An arginine at the start of a helix, with both its charged side chain and its backbone open to a partner, is the most distinctive residue of this site on a GIY-YIG domain-containing protein from Fusobacterium. The binder is an antibody Fv. All structures and binding effects here are computed, not measured.

Target: MDYYVYIIRCKDNSLYTGITTDVERRYKEHKQGTGAKYTKSKGVLKIEIIFKCNGRGEASKIEYYIKKMTKDQKERELNEIKGFKTLILRDLGIIVE

Starting Fv: VH: QVQLQESGPGLVKPSETLSLTCTVSGFSLSWYMIHWVRQAPGKGLEWLGVIDVGGGAEYNTPFTSRLTISVDTSKNQFSLKLSSVTAADTAVYYCARESSSAFDHWGQGTLVTVSS VL: EIVLTQSPDFQSVTPKEKVTITCRASQSVIPLLHWYQQKPDQSPKLLIKHVSQLQSGIPSRFSGSGSGTDFTLTINSLEAEDAATYYCQQASSDLLTFGQGTKLEIK

Backbone model:
């Protein structure tokens, strides 16, 4: 089953990471304030990235990996998405789309 | 106060379908995936499957032909149906909430006995 | 399927002793390895997630460590209330699995 890891930019410039099997539904929930408590209180500005991966195990590893990154590191990787995907492949051995 | 509560019949006849519900409160179904785990008497924990509130369910390999996990968001309920049961399906059945791949809250469990 | 093998299956221990329980995975599961405590007639309780992250409300005598395929749960100065069965669990594959359990009893 395809899984997705996403990063959302909030109106206060903070970032939220989540996983889902249905990225369109999940984004709608976050934008409407019915998603995670974090994004509800801060308002959604936009989706920064969606990674498609294979299965739940990969999504869980990527989610953990991203959540351990500092905000500065996340911002640098979001400025160069090809590099971000390469970092995930290098550190986790996971190819994302 | 996060709560999960399993319910269903305590006794099921062989070859019939085991049906359970997990009623949840104190958190939004939109934030968390729910898992089903069982434990045969005197045995270890066995993962059965998981569901995303959008209806995306996955099952452990031995159960793919017999197991259905579903959600009714209007009732805050997750359901499990296991068809064609045998004595090997006798167990305590738990529902559990996932947080970052771990199960941070569990129901108290419900014993289902398959009597032949 | 990732098989988790715990050691020992059973241990009888004296209060105040240090207890070490191991979990060996058939392939790498880092960092998605978690530990649960289950007391008789109770649901499992999450102790540690992501190898070493102690959960809120869990006494500091519990700790976790490990790498790759070899993981350890340590109880530093055992208390009588720690008599329970302990399980490791991995979420590194699509199929979640548990170790077979380690039962601790008080001498």
């Amino acid at each position: 089953m395809d899984y997705y890891v996403y990063i959302i930019r909030c109106k206060d410039n903070s970032l939220y990471t989540g996983i889902t099997t249905d990225v369109e539904r999940r984004y709608k929930e976050h934008k409407q304030g019915t998603g995670a408590k974090y994004t509800k209180s801060k308002g959604v500005l936009k989706i920064e990235i969606i990674f498609k991966c294979n299965g739940r195990g990969e999504a869980s590893k990527i989610e953990y990996y991203i959540k351990k990154m500092t905000k500065d590191q996340k911002e640098r990787e979001l400025n160069e998405i090809k590099g971000f995907k390469t970092l995930i492949l290098r550190d986790l051995g996971i190819i994302v789309e | 106060q996060v709560q999960l509560q399993e319910s269903g019949p305590g006794l099921v006849k062989p070859s019939e379908t085991l049906s359970l519900t997990c009623t949840v409160s104190g958190f939004s179904l939109s934030w968390y995936m729910i898992h089903w785990v069982r434990q045969a008497p005197g045995k270890g924990l066995e993962w059965l499957g998981v569901i995303d509130v959008g209806g995306g369910a996955e099952y452990n390999t031995p159960f793919t032909s017999r197991l259905t996990i579903s959600v009714d968001t209007s009732k805050n309920q997750f359901s499990l149906k296991l068809s064609s049961v045998t004595a090997a399906d006798t167990a305590v059945y738990y529902c559990a909430r996932e947080s970052s791949s771990a199960f941070d809250h569990w129901g108290q469990g419900t014993l289902v006995t398959v009597s032949s | 399927e990732i098989v988790l093998t715990q050691s020992p299956d059973f241990q009888s221990v004296t209060p105040k002793e240090k207890v070490t329980i191991t979990c060996r995975a058939s392939q790498s599961v880092i960092p998605l390895l978690h530990w649960y405590q289950q007391k008789p007639d109770q649901s499992p309780k999450l102790l540690i997630k992501h190898v070493s992250q102690l959960q809120s409300g869990i006494p500091s005598r519990f700790s976790g460590s490990g790498s790759g395929t070899d993981f350890t749960l340590t109880i530093n100065s055992l208390e009588a209330e720690d008599a329970a069965t302990y399980y490791c669990q991995q979420a590194s594959s699509d199929l979640l699995t548990f170790g077979q359990g380690t039962k601790l009893e008080i001498k």

Numbering runs sequentially along each chain, not by an antibody scheme. Antibody residues are labelled heavy-chain or light-chain; the rest, including that arginine, R56, belong to the target. Each design is compared with the parent sequence, the best one so far.

Light-chain D94H gives a large predicted loss. The original aspartate, in CDR-L3, lies against G55 and hydrogen bonds to the backbone of R56 and G57. A helix's first turn has free NH groups that suit a carboxylate. Histidine probably cannot fill that role, though the model gives no reliable pose to check.

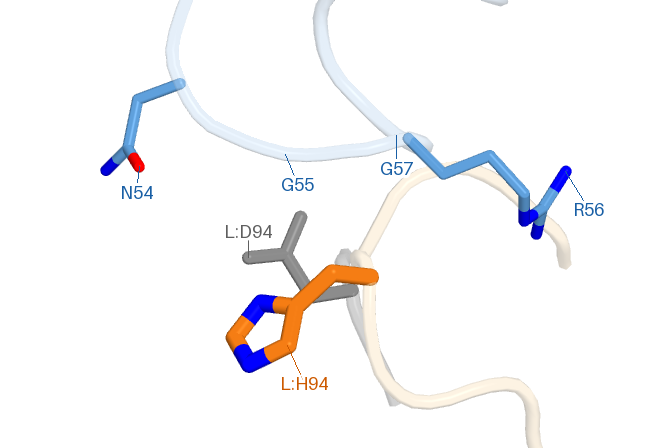
Light-chain D94H, with the old side chain gray, the new one orange and target residues N54 to G57 blue. The close-ups each come from a single predicted structure, whose polar contacts are dashed; some don't hold up in repeat predictions, and the text doesn't count them.

With light-chain D94Y, computed binding goes down sharply. The complex cannot be placed with confidence, so blaming the added bulk or missing charge is an inference.

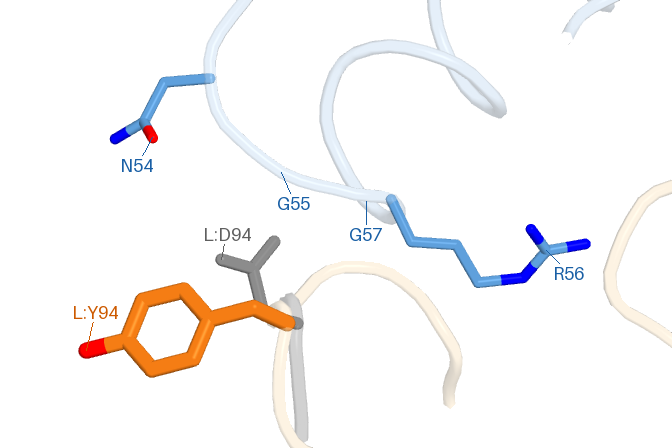
Light-chain D94Y beside target G55, R56 and G57.

Light-chain D94E ranks far worse, again with an uncertain structure. Glutamate keeps the charge and adds one methylene, which suggests that length matters too.

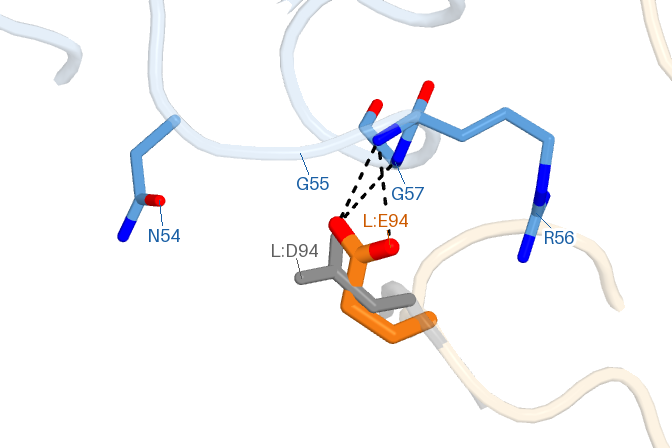
Light-chain D94E near target N54 to G57.

Light-chain P31A brings a predicted gain and joins the parent sequence. This CDR-L1 position touches Y64 as either proline or alanine. Elsewhere, light-chain I30 now meets K61 and the heavy-chain W31 backbone bonds to R26, while light-chain S92 loses its backbone hydrogen bond to K61. Removing the rigid proline may let the loop settle differently against the helix.

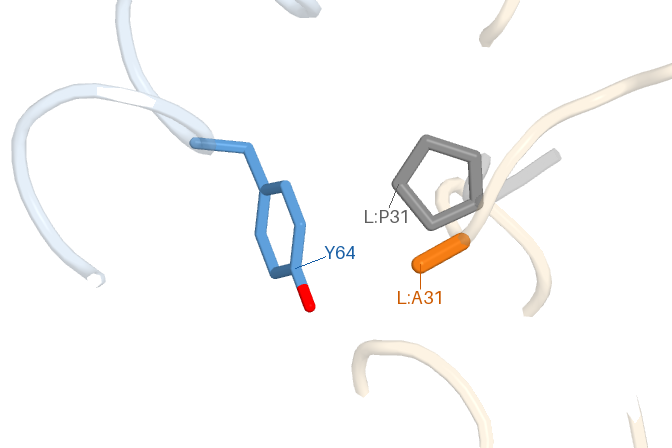
Light-chain P31A next to target Y64.

On this new parent, light-chain D94E ranks worse. Glutamate still reaches the backbone of R56 and G57, but its own backbone loses the bond to R56 that aspartate makes in this parent. Light-chain A91 and S93 bond to R56 instead, so the loop probably has to shift to fit the longer side chain.

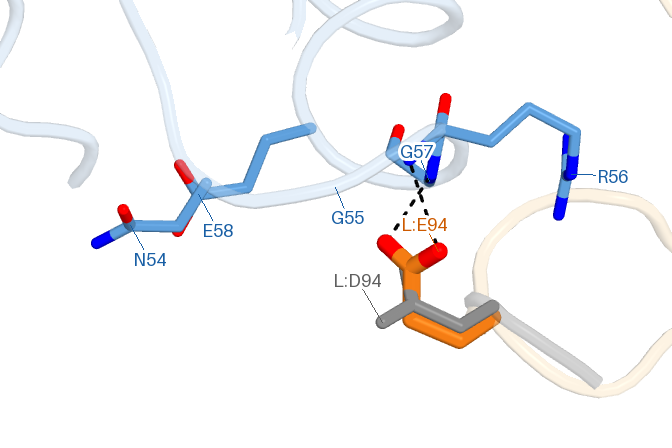
Light-chain D94E with target residues N54 to E58.

Predicted affinity is much lower with light-chain L32F. The CDR-L1 leucine rests on S60, K61 and Y64, along one face of the helix. No trustworthy pose emerges for phenylalanine, whose rigid ring may not fit there.

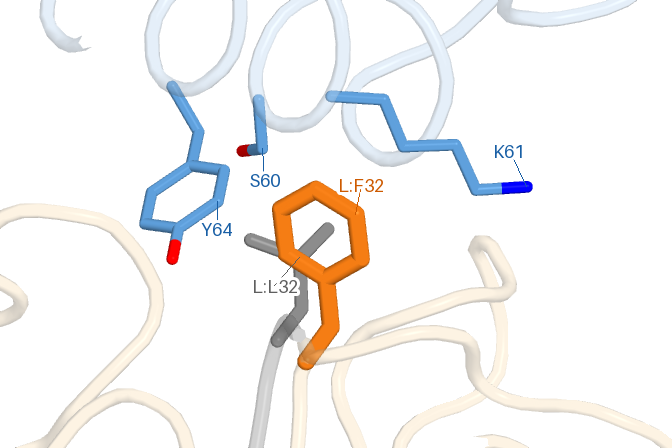
Light-chain L32F facing target S60, K61 and Y64.

Heavy-chain V53D leaves computed binding about level and is not kept. The CDR-H2 valine only grazes R25, whereas aspartate forms a salt bridge with it. However, the new charge sits near the acidic E29, and heavy-chain D52 loses its salt bridge to R26 and its bond to the T21 backbone. These effects plausibly cancel.

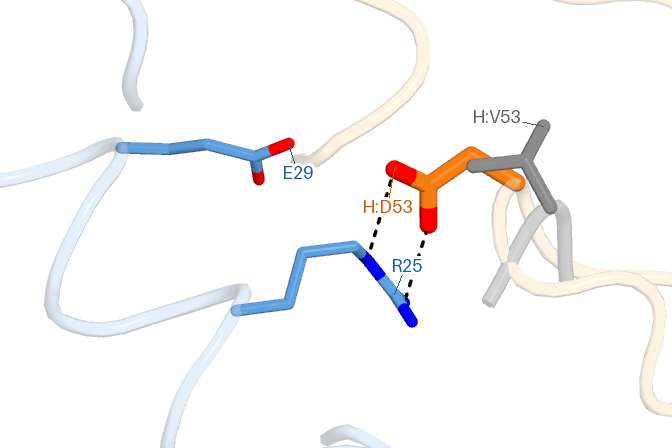
Heavy-chain V53D near target R25 and E29.

Heavy-chain W31F ranks better and is carried forward. In CDR-H1, tryptophan lies along T34, G35 and A36 and hydrogen bonds to the T34 backbone. Phenylalanine gives up T34, keeps the other two and the backbone bond to R26, and now leans on R26 and H30. The smaller ring seems to sit better between helix and loop, even at the price of a hydrogen bond.

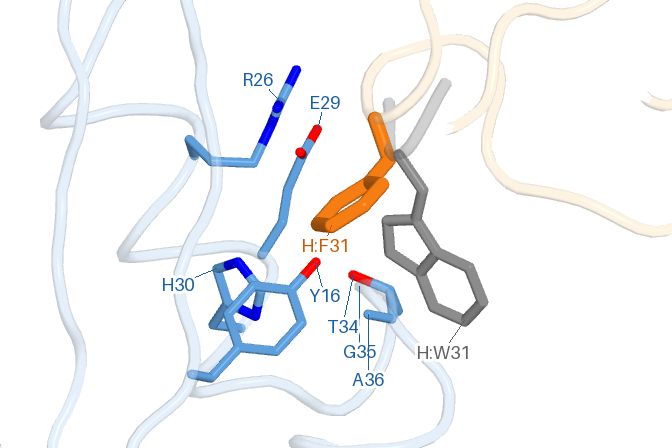
Heavy-chain W31F among target R26, H30, T34, G35 and A36.

Heavy-chain E58F ranks about the same, so the parent sequence stands. This CDR-H2 glutamate touches M1, hydrogen bonds to Y3 and pairs with R56, while phenylalanine makes no lasting contact. Either those interactions are worth little, or new R56 contacts from heavy-chain M33 and light-chain A91 and S93 compensate.

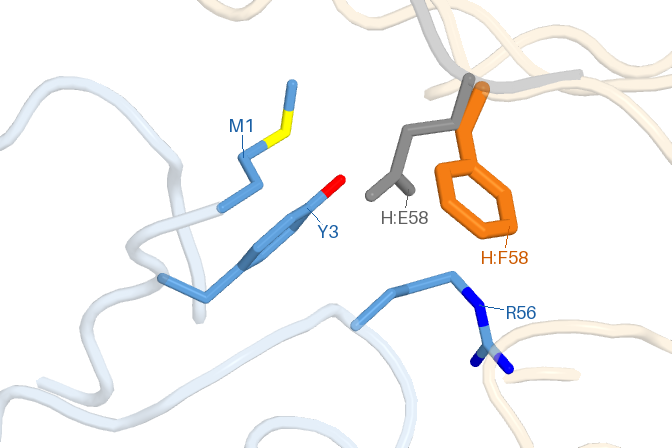
Heavy-chain E58F with target M1, Y3 and R56.

Computed binding goes down with light-chain L32T. Threonine keeps S60 but loses K61 and Y64, and is probably too short and polar to cover the patch that leucine spans.

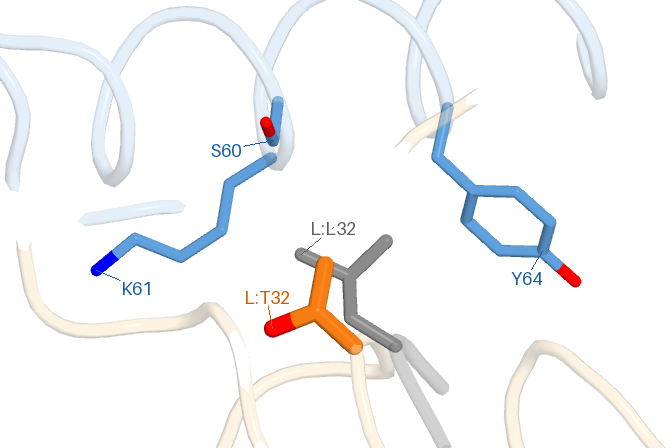
Light-chain L32T beside target S60, K61 and Y64.

Light-chain D94Q is a predicted loss. Glutamine retains the G55 contact and the hydrogen bonds to the backbone of R56 and G57. Its own backbone bond to R56 disappears, as does the salt bridge from heavy-chain E58. A longer, neutral amide appears to be a poorer partner for the helix end.

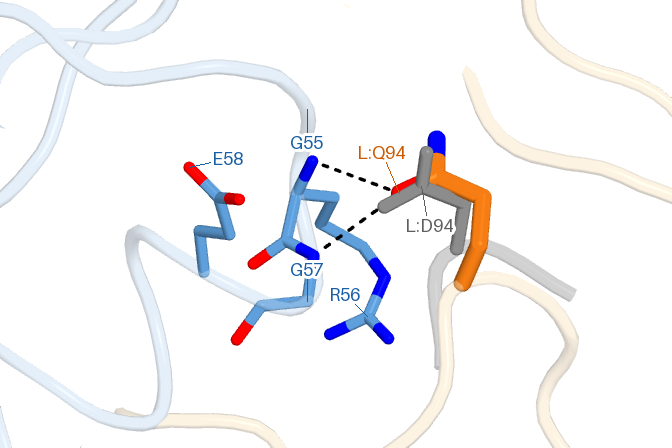
Light-chain D94Q near target G55, R56 and G57.

Light-chain L32V leaves predicted affinity essentially unchanged, and leucine stays. Valine loses Y64 but holds S60 and K61, while heavy-chain S100 gains a hydrogen bond to E63. Since valine and threonine are similar in size, their different outcomes suggest that nonpolar character counts here.

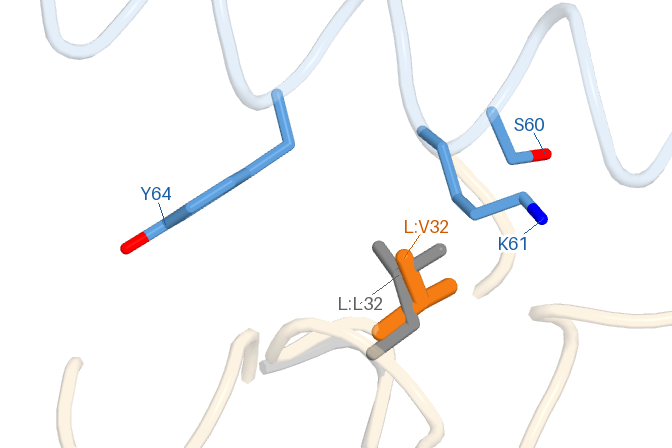
Light-chain L32V alongside target S60, K61 and Y64.

The light-chain L32W design ranks far worse. Its binding pose is unresolved, but the result matches phenylalanine's and fits the idea of limited room against this helix.

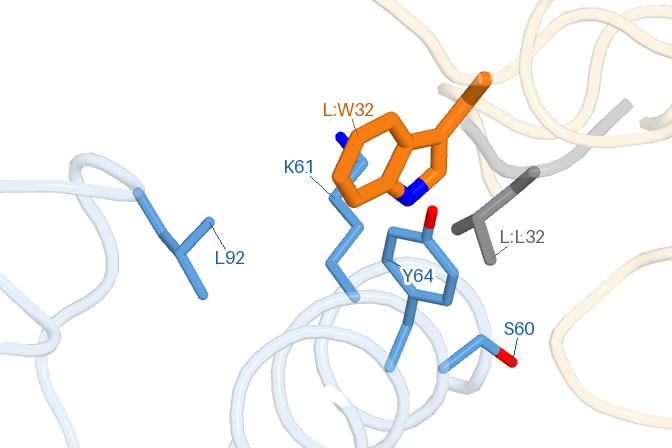
Light-chain L32W with target S60, K61, Y64 and L92.

Heavy-chain E58D is roughly neutral in the ranking and is not adopted. The shorter acid touches only M1, giving up Y3 and R56, while heavy-chain E98 takes up a salt bridge with R56. As with phenylalanine, the glutamate's contacts look replaceable.

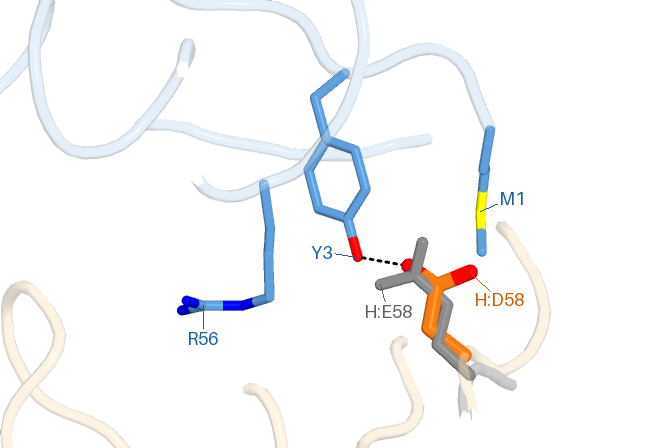
Heavy-chain E58D near target M1, Y3 and R56.

Computed binding goes up with heavy-chain D52E, which enters the parent sequence. The CDR-H2 aspartate already hydrogen bonds to the side chain and backbone of T21 and pairs with R25 and R26. Glutamate preserves those bonds, moves its packing from T21 to T20 and adds a hydrogen bond there. Heavy-chain S30 also gains a backbone bond to R25, and heavy-chain W47 meets R56. Extra reach apparently helps an acid engage this polar, basic patch.

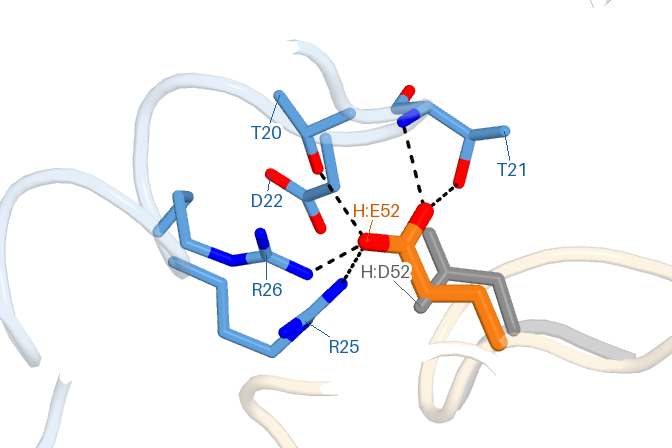
Heavy-chain D52E among target T20, T21, R25 and R26.

Light-chain L32F, made on the updated parent, produces a large predicted loss. The ring contacts K61 and Y64 but not S60. Light-chain I30 also loses K61, heavy-chain S100 loses K67 and heavy-chain W47 loses R56, as though the bulk disturbs how the whole Fv sits.

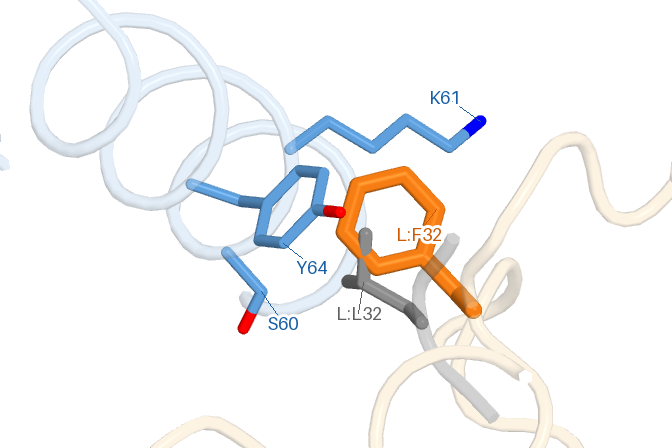
Light-chain L32F next to target S60, K61 and Y64.

With light-chain D94Y on the same parent, predicted affinity is far lower. Tyrosine merely brushes R56 and G57 and makes none of aspartate's hydrogen bonds, the likely cause. R56 gains heavy-chain E98 as a partner but loses heavy-chain W47 and E58.

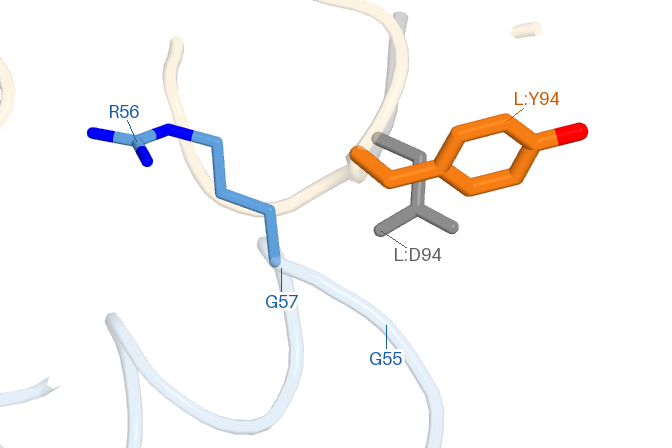
Light-chain D94Y facing target G55, R56 and G57.

The best design overall combines light-chain P31A with heavy-chain W31F and D52E. It ranks far better than the start, and its interface is predicted with confidence.

Its sequence: VH: QVQLQESGPGLVKPSETLSLTCTVSGFSLSFYMIHWVRQAPGKGLEWLGVIEVGGGAEYNTPFTSRLTISVDTSKNQFSLKLSSVTAADTAVYYCARESSSAFDHWGQGTLVTVSS VL: EIVLTQSPDFQSVTPKEKVTITCRASQSVIALLHWYQQKPDQSPKLLIKHVSQLQSGIPSRFSGSGSGTDFTLTINSLEAEDAATYYCQQASSDLLTFGQGTKLEIK

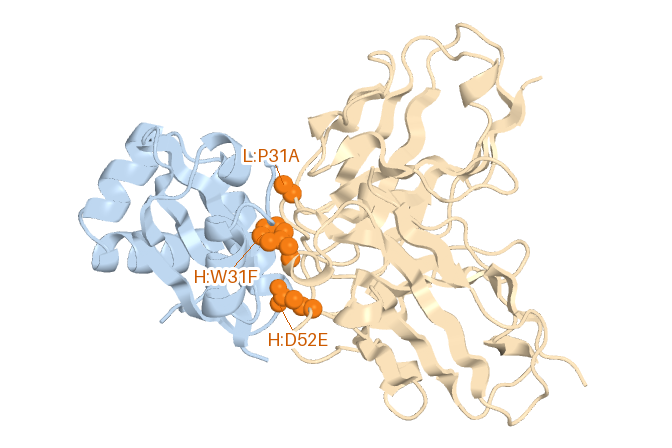
The whole final complex, target pale blue and binder pale orange, with light-chain A31 and heavy-chain F31 and E52 as orange spheres.

For this target, the predictions favor two acids of different lengths. Light-chain 94 needs the short aspartate against the backbone of R56 and G57, and every replacement tried ranks worse. Heavy-chain 52 does better with glutamate, which reaches T20, T21, R25 and R26.

They also favor closely fitting nonpolar side chains: phenylalanine over tryptophan at heavy-chain 31, alanine over proline at light-chain 31, and leucine or valine at light-chain 32. Heavy-chain 58 tolerates both changes tried, and another acid at heavy-chain 53, close to E29, offers no predicted gain. The choices to avoid are aromatic rings at light-chain 32 or 94, a small polar residue such as threonine at light-chain 32, and longer substitutes for light-chain D94, even one with the same charge.